A Seminar Walk Around One Tyrosine and Its Neighbors

Let us begin with a tyrosine. It sits on a loop of the target, and one helix of our binder lays three residues against it. The target is 2-amino-4-hydroxy-6-hydroxymethyldihydropteridine diphosphokinase from Chloroflexota, an enzyme of the folate biosynthesis pathway, and the sequence shown may be one domain of it.

Target sequence: MNHTVYLSLGSNLGHRAANLKQAVSMLPPQMRVTAKSRVYETPPWGYTEQEHFLNQVVKAATYLEPEPLLKHLKRLEVALGRKASFRYGPRLIDIDILFYDDLVFESPALTIPHPHVHERGFVLMPMMDIAPDFLHPLQKKSIRELVSMCSTAGIVPYAENPKSQGV

The binder was a minibinder of 78 residues.

Starting binder: MKKSPEEMDKIFLKKLSKALEKAKRTQDEKHYREAADVYTETLDYAVDTDTLPSFPKFFEKSEELKAEMEKLYERLAQ

A model of the two together, with the target as the first chain:
Amino acid sequence: MNHTVYLSLGSNLGHRAANLKQAVSMLPPQMRVTAKSRVYETPPWGYTEQEHFLNQVVKAATYLEPEPLLKHLKRLEVALGRKASFRYGPRLIDIDILFYDDLVFESPALTIPHPHVHERGFVLMPMMDIAPDFLHPLQKKSIRELVSMCSTAGIVPYAENPKSQGV
Amino acid sequence: MKKSPEEMDKIFLKKLSKALEKAKRTQDEKHYREAADVYTETLDYAVDTDTLPSFPKFFEKSEELKAEMEKLYERLAQ
Repeated sequence: MNHTVYLSLGSNLGHRAANLKQAVSMLPPQMRVTAKSRVYETPPWGYTEQEHFLNQVVKAATYLEPEPLLKHLKRLEVALGRKASFRYGPRLIDIDILFYDDLVFESPALTIPHPHVHERGFVLMPMMDIAPDFLHPLQKKSIRELVSMCSTAGIVPYAENPKSQGV
Repeated sequence: MKKSPEEMDKIFLKKLSKALEKAKRTQDEKHYREAADVYTETLDYAVDTDTLPSFPKFFEKSEELKAEMEKLYERLAQ
């Protein structure tokens, strides 16, 4: 019944930390958030905006199958990033499926595990907060092992994340 | 002519309220999933028609659904 998913959330536009918090708050009812990483800040890759990305990973339970889940998350991205009058309106939030149980799945629209998770420090560092021993179903390595093989230069915890409030 | 966004807010609110009341009465996870599917349907409609700001009553009611499903899953997670 419950599927375990890990989702990457990213924002580099507007009120970045608020965008992440709002995105997490909109994951219910289709998903129940069971763990959240700290928020991390990464250097800009060098265009559209001068702001750094903030990134966070969440662990959630869902009853949705992989493709319905992707569709729902894409709708959430639009809802959160609205310029209501423009199809191309700036996206305030990116939501990616990193893992879905131990599933290996590929379709034209969706690849699980996310094809770049094992090489992205801004995903692996937050994953270390919540699932260091999770085994990547294709790489056959734990998150702990993968992060040791990956550049994390410039990626630091963001000081204003929810955990800094003493909850 | 198509229904106004405000009329659609009331329509989706009624659909969600009906599904949620059934779920609360039965305490059946399947019925809570059906209510959550109304949320997805409404989000799809609002995004597809570019009317998302026009559903305040629906999204307010959806907070009750979220709270009820959290209670359900807390019970199921022993």

That tyrosine is target Tyr63. In the starting model, binder Arg33 and Ala36 packed against it and Asp37 hydrogen-bonded to it. Nearby lay the target's Met1 and the loop from Pro28 to Met31, then the strand residue Arg32. Further along, a target helix offered His72, Arg75, Leu76, Val78, Ala79 and Arg82, a surface both greasy and positively charged. The binder met all this with its second helix, the loop after it, and its third helix. No measured affinities lie behind anything that follows: the structures and the binding outcomes alike were computed.

Candidate 1. The first substitution was Pro53Asp, in the binder's loop after helix 2. The binder bearing Pro53Asp was predicted to outperform the starting design, which was its parent. Pro53 had packed on target Arg82; Asp53 instead formed salt bridges with Arg82 and Arg87. A negative charge facing two positive ones is the likely reason. Pro53Asp was carried forward.

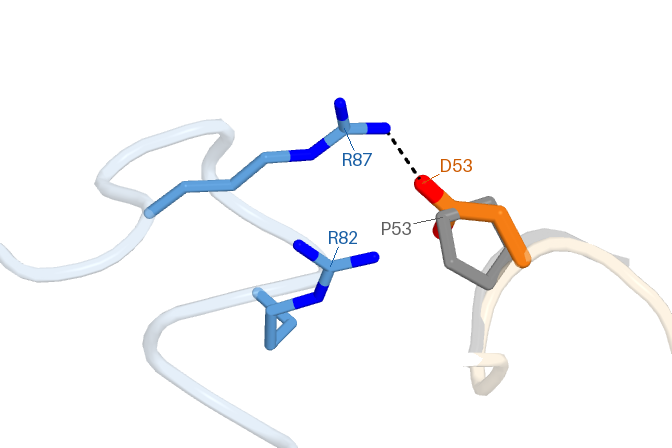
Close-up of Pro53Asp with target Arg82 and Arg87; the old side chain is gray, the new one orange and the target's residues blue. Dashes in these pictures mark polar contacts in a single prediction; the description keeps to bonds found in a majority of the models.

Candidate 2. Next came Asp44Ala, on binder helix 2 facing the target's helix. Given Asp44Ala, the variant was expected to surpass the parent in binding the target. That may surprise you, because Asp44 had made salt bridges with target Lys71 and Arg75, and Ala44 merely packed on Arg75. Binder Leu43 did gain packing on Leu76. Perhaps a small nonpolar side chain suited this spot better than a charge that must give up water to bind, though the contacts alone would not have told us so. Ala44 joined Asp53 in the new parent.

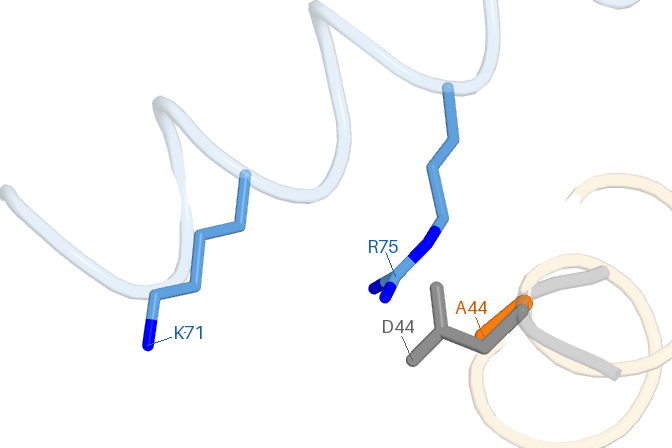
Close-up of Asp44Ala with target Lys71 and Arg75.

Candidate 3. Three substitutions arrived together on binder helix 3: Leu65Phe, Glu70Asp and Tyr73Phe. Binding was evaluated for the trio, which was predicted to hurt binding badly. In the parent, Leu65 packed on target Pro29, Glu70 held a salt bridge with Arg32, and Tyr73 packed on Met1 and Arg32 while its side chain hydrogen-bonded to the backbone of Met1. The variant gave no reliable model of the complex, so its new contacts cannot be read. Phenylalanine has no hydroxyl with which to keep the bond to Met1, which may have contributed, but the three changes cannot be separated. The parent stayed.

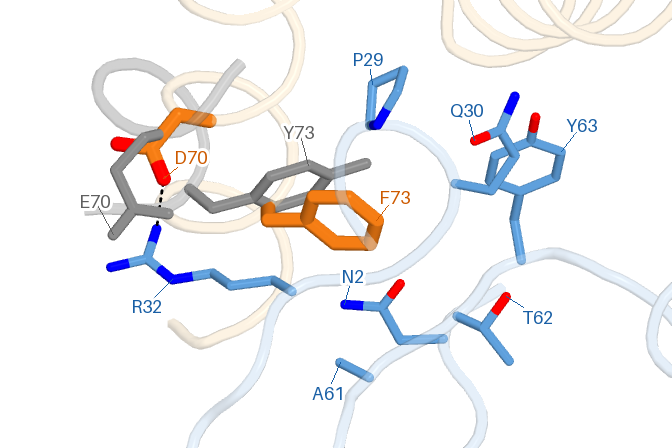
Close-up of Tyr73Phe and Glu70Asp with target residues including Met1's neighbor Asn2, Pro29, Arg32 and Tyr63.

Candidate 4. Now back to our tyrosine, with Arg33Phe on binder helix 2. Variant Arg33Phe was annotated as affinity-preserving, again a prediction. Arg33 had packed on target Tyr63 and hydrogen-bonded to it through its own backbone; Phe33 kept the packing without that bond. Around it, Asp37 gained a backbone hydrogen bond to Tyr63, while Ala36 lost packing on Pro29. One aromatic ring against another probably made up for what was lost. With no gain predicted, Arg33 remained in the parent.

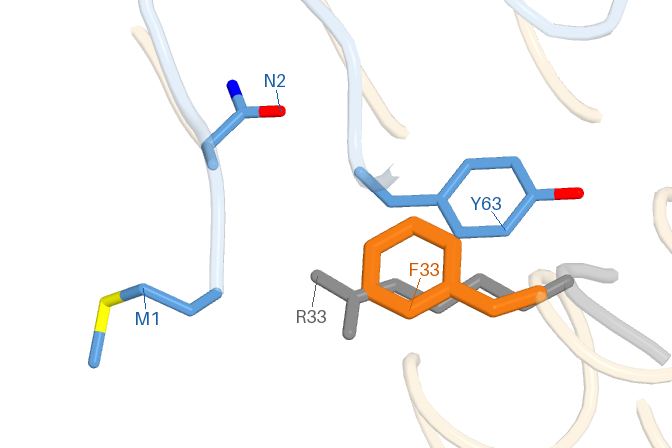
Close-up of Arg33Phe with target Met1, Asn2 and Tyr63.

Candidate 5. This one combined Ala44Lys and Val47Pro on helix 2 with Leu52Phe in the following loop. With these three, binding was predicted to come out far weaker than for the parent. Lys44 still packed on target Arg75, and Phe52 shifted its packing toward Met26 and Leu80 while keeping Ala79. Val47, however, had packed on Arg75 and Val78 and made a backbone hydrogen bond to Arg82, and Pro47 retained only a slight touch on Val78. The salt bridges from Asp48 to Arg75 and from Asp50 to Arg82 went too. Proline is a poor fit inside a helix, a plausible source of trouble, though the blame cannot be divided among the three. The parent was unchanged.

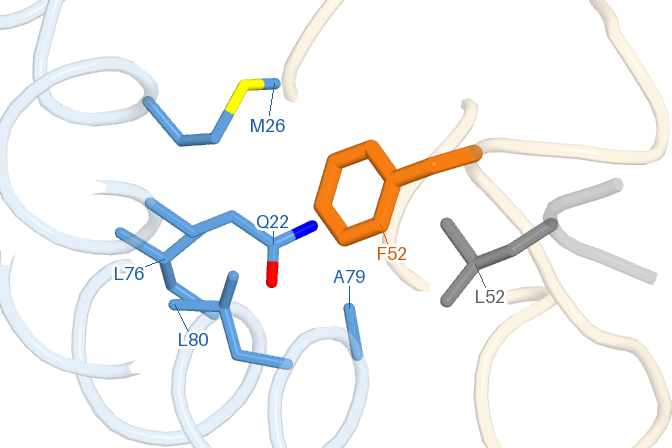
Close-up of Leu52Phe, with the old binder laid onto the new pose, beside target Met26, Ala79 and Leu80.

Candidate 6. Another trio: Thr40Ile and Leu43Gly on helix 2, and Tyr73Met on helix 3. The binder bearing them was predicted to underperform the parent by a wide margin. Thr40 had hydrogen-bonded to target Gln30, Leu43 had packed on Leu76, and Tyr73 had served Met1 and Arg32. No dependable complex emerged for the variant, so we cannot say what replaced those contacts. Glycine has no side chain to fill leucine's place, one possible factor among three. The parent held.

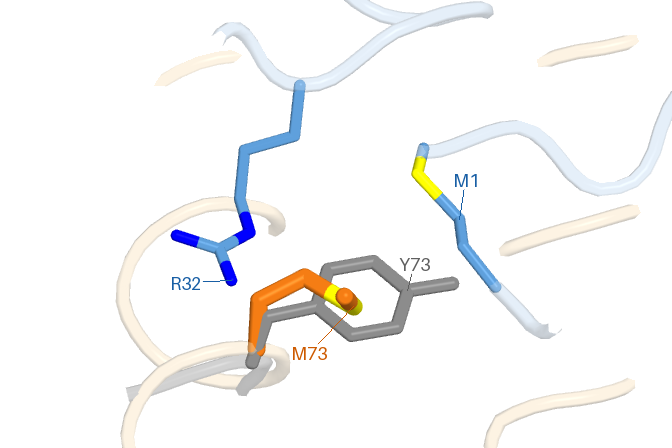
Close-up of Tyr73Met, with the variant laid onto the earlier design's pose, beside target Met1 and Arg32.

Candidate 7. A single substitution this time, Ala36Asn, on helix 2 between target Pro29 and Tyr63. Given Ala36Asn, the variant was expected to fall far short of the parent in binding the target. Yet Asn36 kept the packing on both residues and the backbone hydrogen bond to Gln30, and even added a hydrogen bond to Tyr63. What disappeared was Asp37's bond to that same tyrosine. A bulkier, polar side chain may be unwelcome here, but the listed contacts do not account for so large a drop. Ala36 stayed.

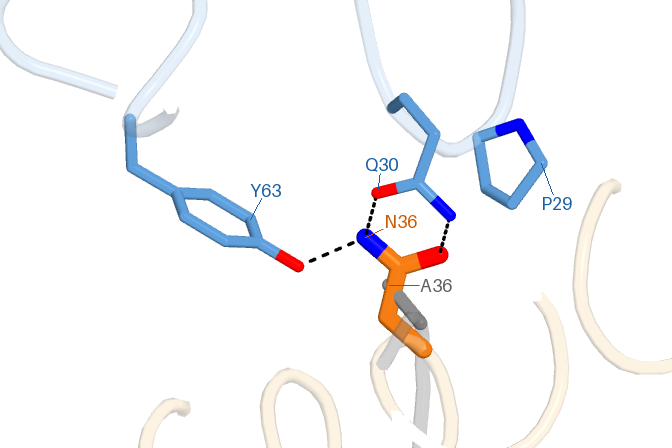
Close-up of Ala36Asn with target Pro29, Gln30 and Tyr63.

Candidate 8. Here Ala44Pro, Asp50Glu and Leu52Val were made together, at the end of helix 2 and in the loop beyond. Binding was evaluated for the set, which was predicted to hurt binding severely. The whole binder moved in the model. Pro44 lost its packing on target Arg75, Glu50 lost the salt bridges that Asp50 had made with Arg82 and Arg87, and Val52 left Ala79 and Arg82 for Lys83. At the far end, Glu29 and Asp37 lost their hydrogen bonds to Met1 and Tyr63. A proline placed in a helix may have helped cause the shift, but the trio does not let us isolate it. Nothing was carried forward.

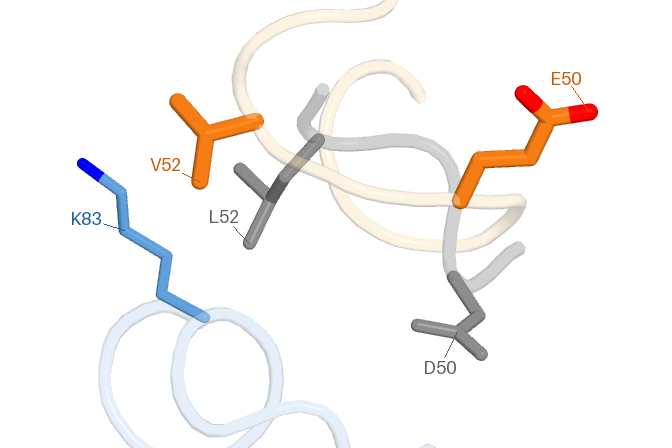
Close-up of Leu52Val and Asp50Glu, with the old binder laid onto the new pose, beside target Lys83.

Candidate 9. Leu43Tyr, alone, on helix 2 over the target's helix. Variant Leu43Tyr was annotated as strongly affinity-lowering, by prediction. Count the contacts and you would guess otherwise: Leu43 had packed on target Leu76, while Tyr43 packed on His72, Arg75, Leu76 and Ala79. The backbone hydrogen bond from Ala36 to Gln30 was lost. The new hydroxyl found no hydrogen-bonding partner in the model, and burying it unpaired could be costly. Leu43 was kept.

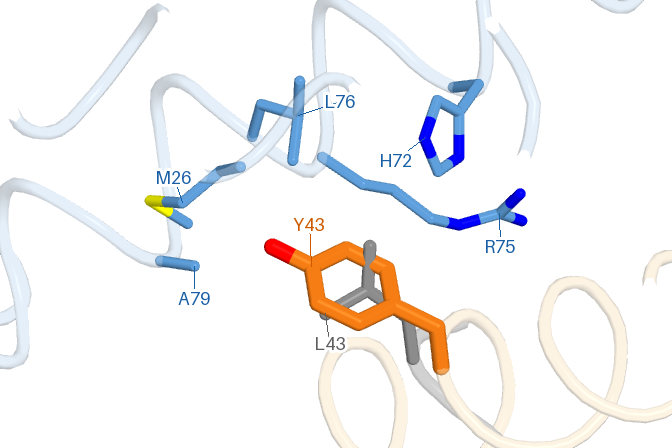
Close-up of Leu43Tyr with target His72, Arg75, Leu76 and Ala79.

Candidate 10. We return to position 33 with Arg33Tyr. With Arg33Tyr, binding was predicted to come out about equal to the parent. Tyr33 packed on target Tyr63, as Arg33 had, and added packing on Met1 and a side-chain hydrogen bond to Met1's backbone; Arg33's own backbone bond to Tyr63 was gone. Gains and losses seem roughly to have cancelled, as with phenylalanine. Arg33 remained.

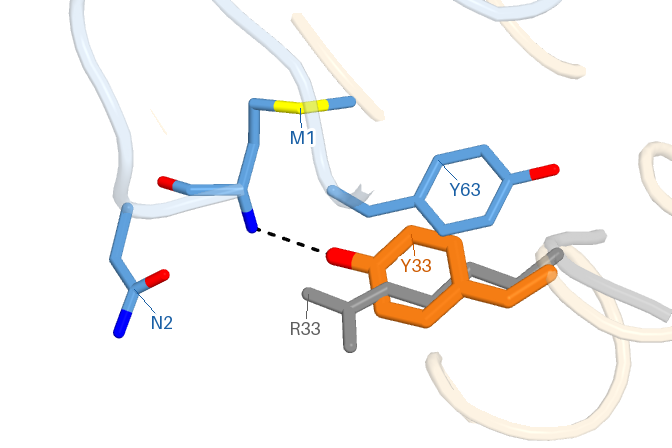
Close-up of Arg33Tyr with target Met1, Asn2 and Tyr63.

Candidate 11. Three substitutions at once: Tyr39Gln on helix 2, Phe55Met in the loop, and Tyr73Trp on helix 3. The binder bearing them was predicted to outperform the parent. Tyr39 had packed on target Pro29 and His72; Gln39 hydrogen-bonded to Gln30 instead. Residue 55 had no steady contact with the target before or after. Trp73 gave up the hydrogen bond to Met1's backbone but packed on Met1, Pro28, Pro29, Met31 and Arg32, and Lys66 gained a side-chain bond to the backbone of Ser25. Tryptophan's large aromatic surface may well have helped, though the gain belongs to the trio. All three entered the new parent.

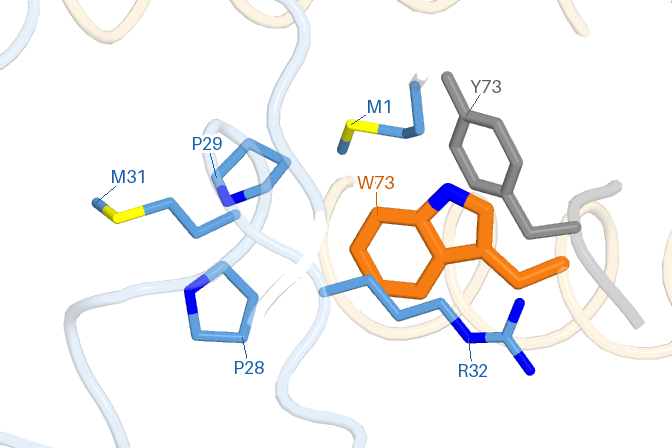
Close-up of Tyr73Trp with target Met1, Pro28, Pro29, Met31 and Arg32.

Candidate 12. Val47Leu on helix 2 was joined by Lys66Glu and Ala77Lys on helix 3. Given these, the variant was expected to fall far short of the parent. Leu47 exchanged packing on target Val78 for Ala79, Glu66 lost the bond to Ser25's backbone, and Lys77 placed a positive charge near the positive Arg32. Asp48 also lost its salt bridge with Arg75, despite a new one from Glu74 to Arg32. Charge repulsion at Arg32 is one candidate explanation, not a proven one. The parent stood.

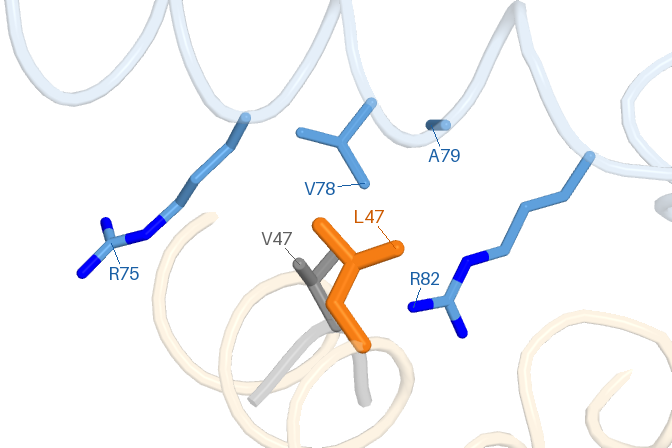
Close-up of Val47Leu with target Arg75, Val78, Ala79 and Arg82.

Candidate 13. Position 43 came up again, now as Leu43Phe. Binding was evaluated for Leu43Phe, which was predicted neither to help nor to hurt. Phe43 packed on target Met26, His72, Arg75, Leu76 and Ala79, more widely than leucine on Arg75 and Leu76. Ala36's backbone bond to Gln30 and Lys66's bond to Ser25 were lost. Compare this with tyrosine: a ring was tolerated when it carried no hydroxyl, although the two were tried in different parents. Leu43 stayed.

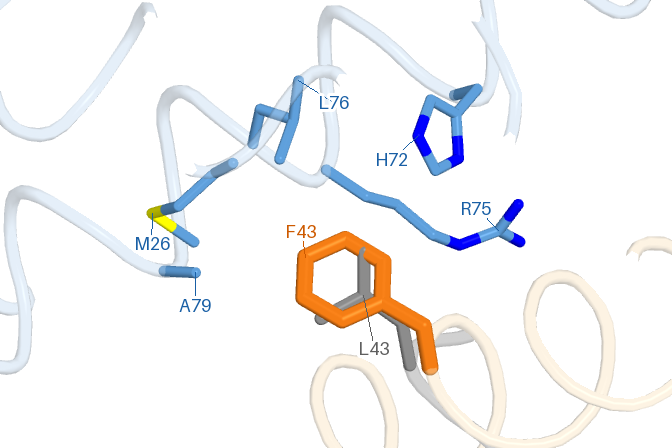
Close-up of Leu43Phe with target Met26, His72, Arg75, Leu76 and Ala79.

Candidate 14. Glu29Arg, on helix 2 beside the target's first residue. Variant Glu29Arg was annotated as affinity-lowering, a plain predicted loss. Glu29's side chain had hydrogen-bonded to the backbone of target Met1; Arg29 made only a faint contact there. A new hydrogen bond from Asp50 to Tyr88 did not compensate. Losing that polar anchor is the likeliest reason. Glu29 was retained.

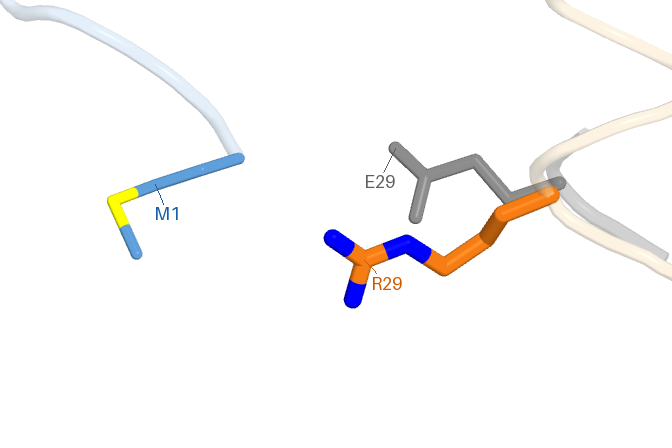
Close-up of Glu29Arg with target Met1.

Candidate 15. Thr40Ser and Ala44Glu on helix 2 came with Met69Leu on helix 3. With them, binding was predicted to come out far weaker than for the parent. Ser40 kept the hydrogen bond to target Gln30, Leu69 kept its packing on Pro29, and Glu44 even added a salt bridge with Arg75. Trp73 lost its packing on Pro29. These contacts do not explain the size of the fall, but a charge at 44 again failed to pay. The parent was untouched.

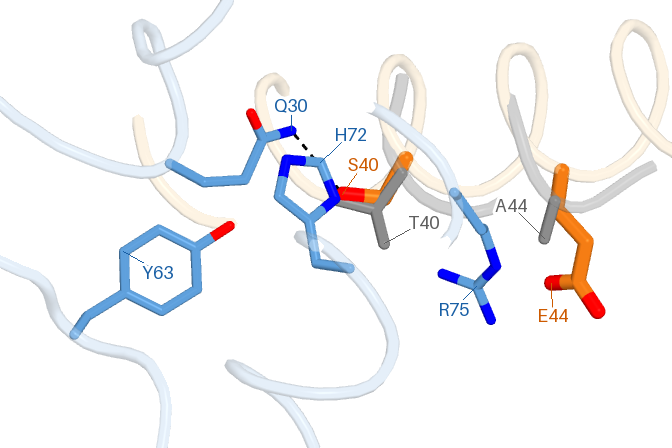
Close-up of Thr40Ser and Ala44Glu with target Gln30, Tyr63, His72 and Arg75.

Candidate 16. Finally, Arg33Ile on helix 2, Leu52His in the loop and Lys66Tyr on helix 3. The binder bearing them was predicted to underperform the parent heavily. Ile33 still packed on target Tyr63, and Tyr66 packed on Pro28 and Pro29 but lost the bond to Ser25's backbone. His52 lost leucine's packing on Ala79 and Arg82 altogether. Swapping a greasy side chain for a more polar one may have cost contact there, though its share is unknown. The parent survived.

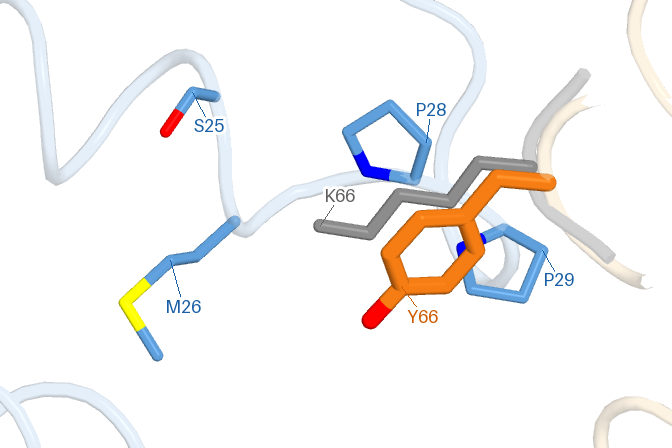
Close-up of Lys66Tyr with target Ser25, Met26, Pro28 and Pro29.

So the overall best was the parent from candidate 11, carrying Pro53Asp, Asp44Ala, Tyr39Gln, Phe55Met and Tyr73Trp. It was predicted to bind far better than the starting design.

Final binder: MKKSPEEMDKIFLKKLSKALEKAKRTQDEKHYREAADVQTETLAYAVDTDTLDSMPKFFEKSEELKAEMEKLWERLAQ

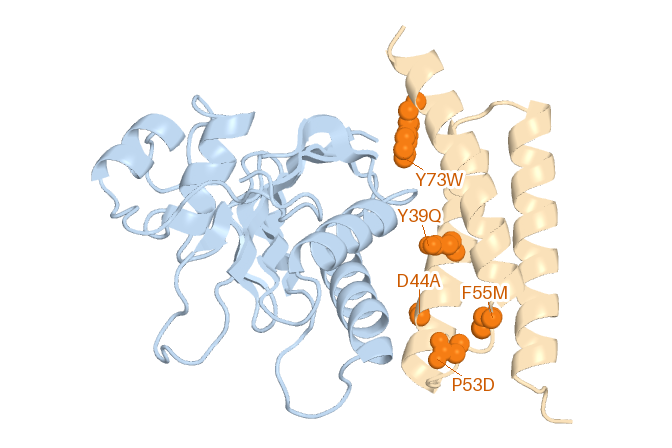
The whole final complex, target pale blue and binder pale orange, with the side chains that differ from the start as orange spheres.

What, then, does this target want? Around target Tyr63, the predictions favored a small alanine at binder position 36, with Asp37 hydrogen-bonding beside it. Position 33 was forgiving: arginine, phenylalanine and tyrosine came out alike. Glu29 was worth keeping for its bond to Met1. Against the target's helix, they favored leucine or phenylalanine at 43, not tyrosine, and alanine rather than aspartate at 44.

Near Arg82, acidic side chains at 50 and 53 looked suitable, though the Asp53 salt bridges seen at first were not among the final model's contacts. Leu52 packed there too, and every group that replaced it fared badly. Over Met1, Pro28 to Met31 and Arg32, a broad aromatic at 73 looked promising, with the caution that Trp73 arrived alongside Gln39 and Met55.

As for what to avoid, the predictions speak against asparagine at 36, tyrosine at 43 and arginine at 29. They give weaker warnings, from mixed groups, against proline at 44 or 47 and extra positive charge near Arg32. And they warn against simply counting contacts: at 43 and 44, more contacts did not mean better predicted binding.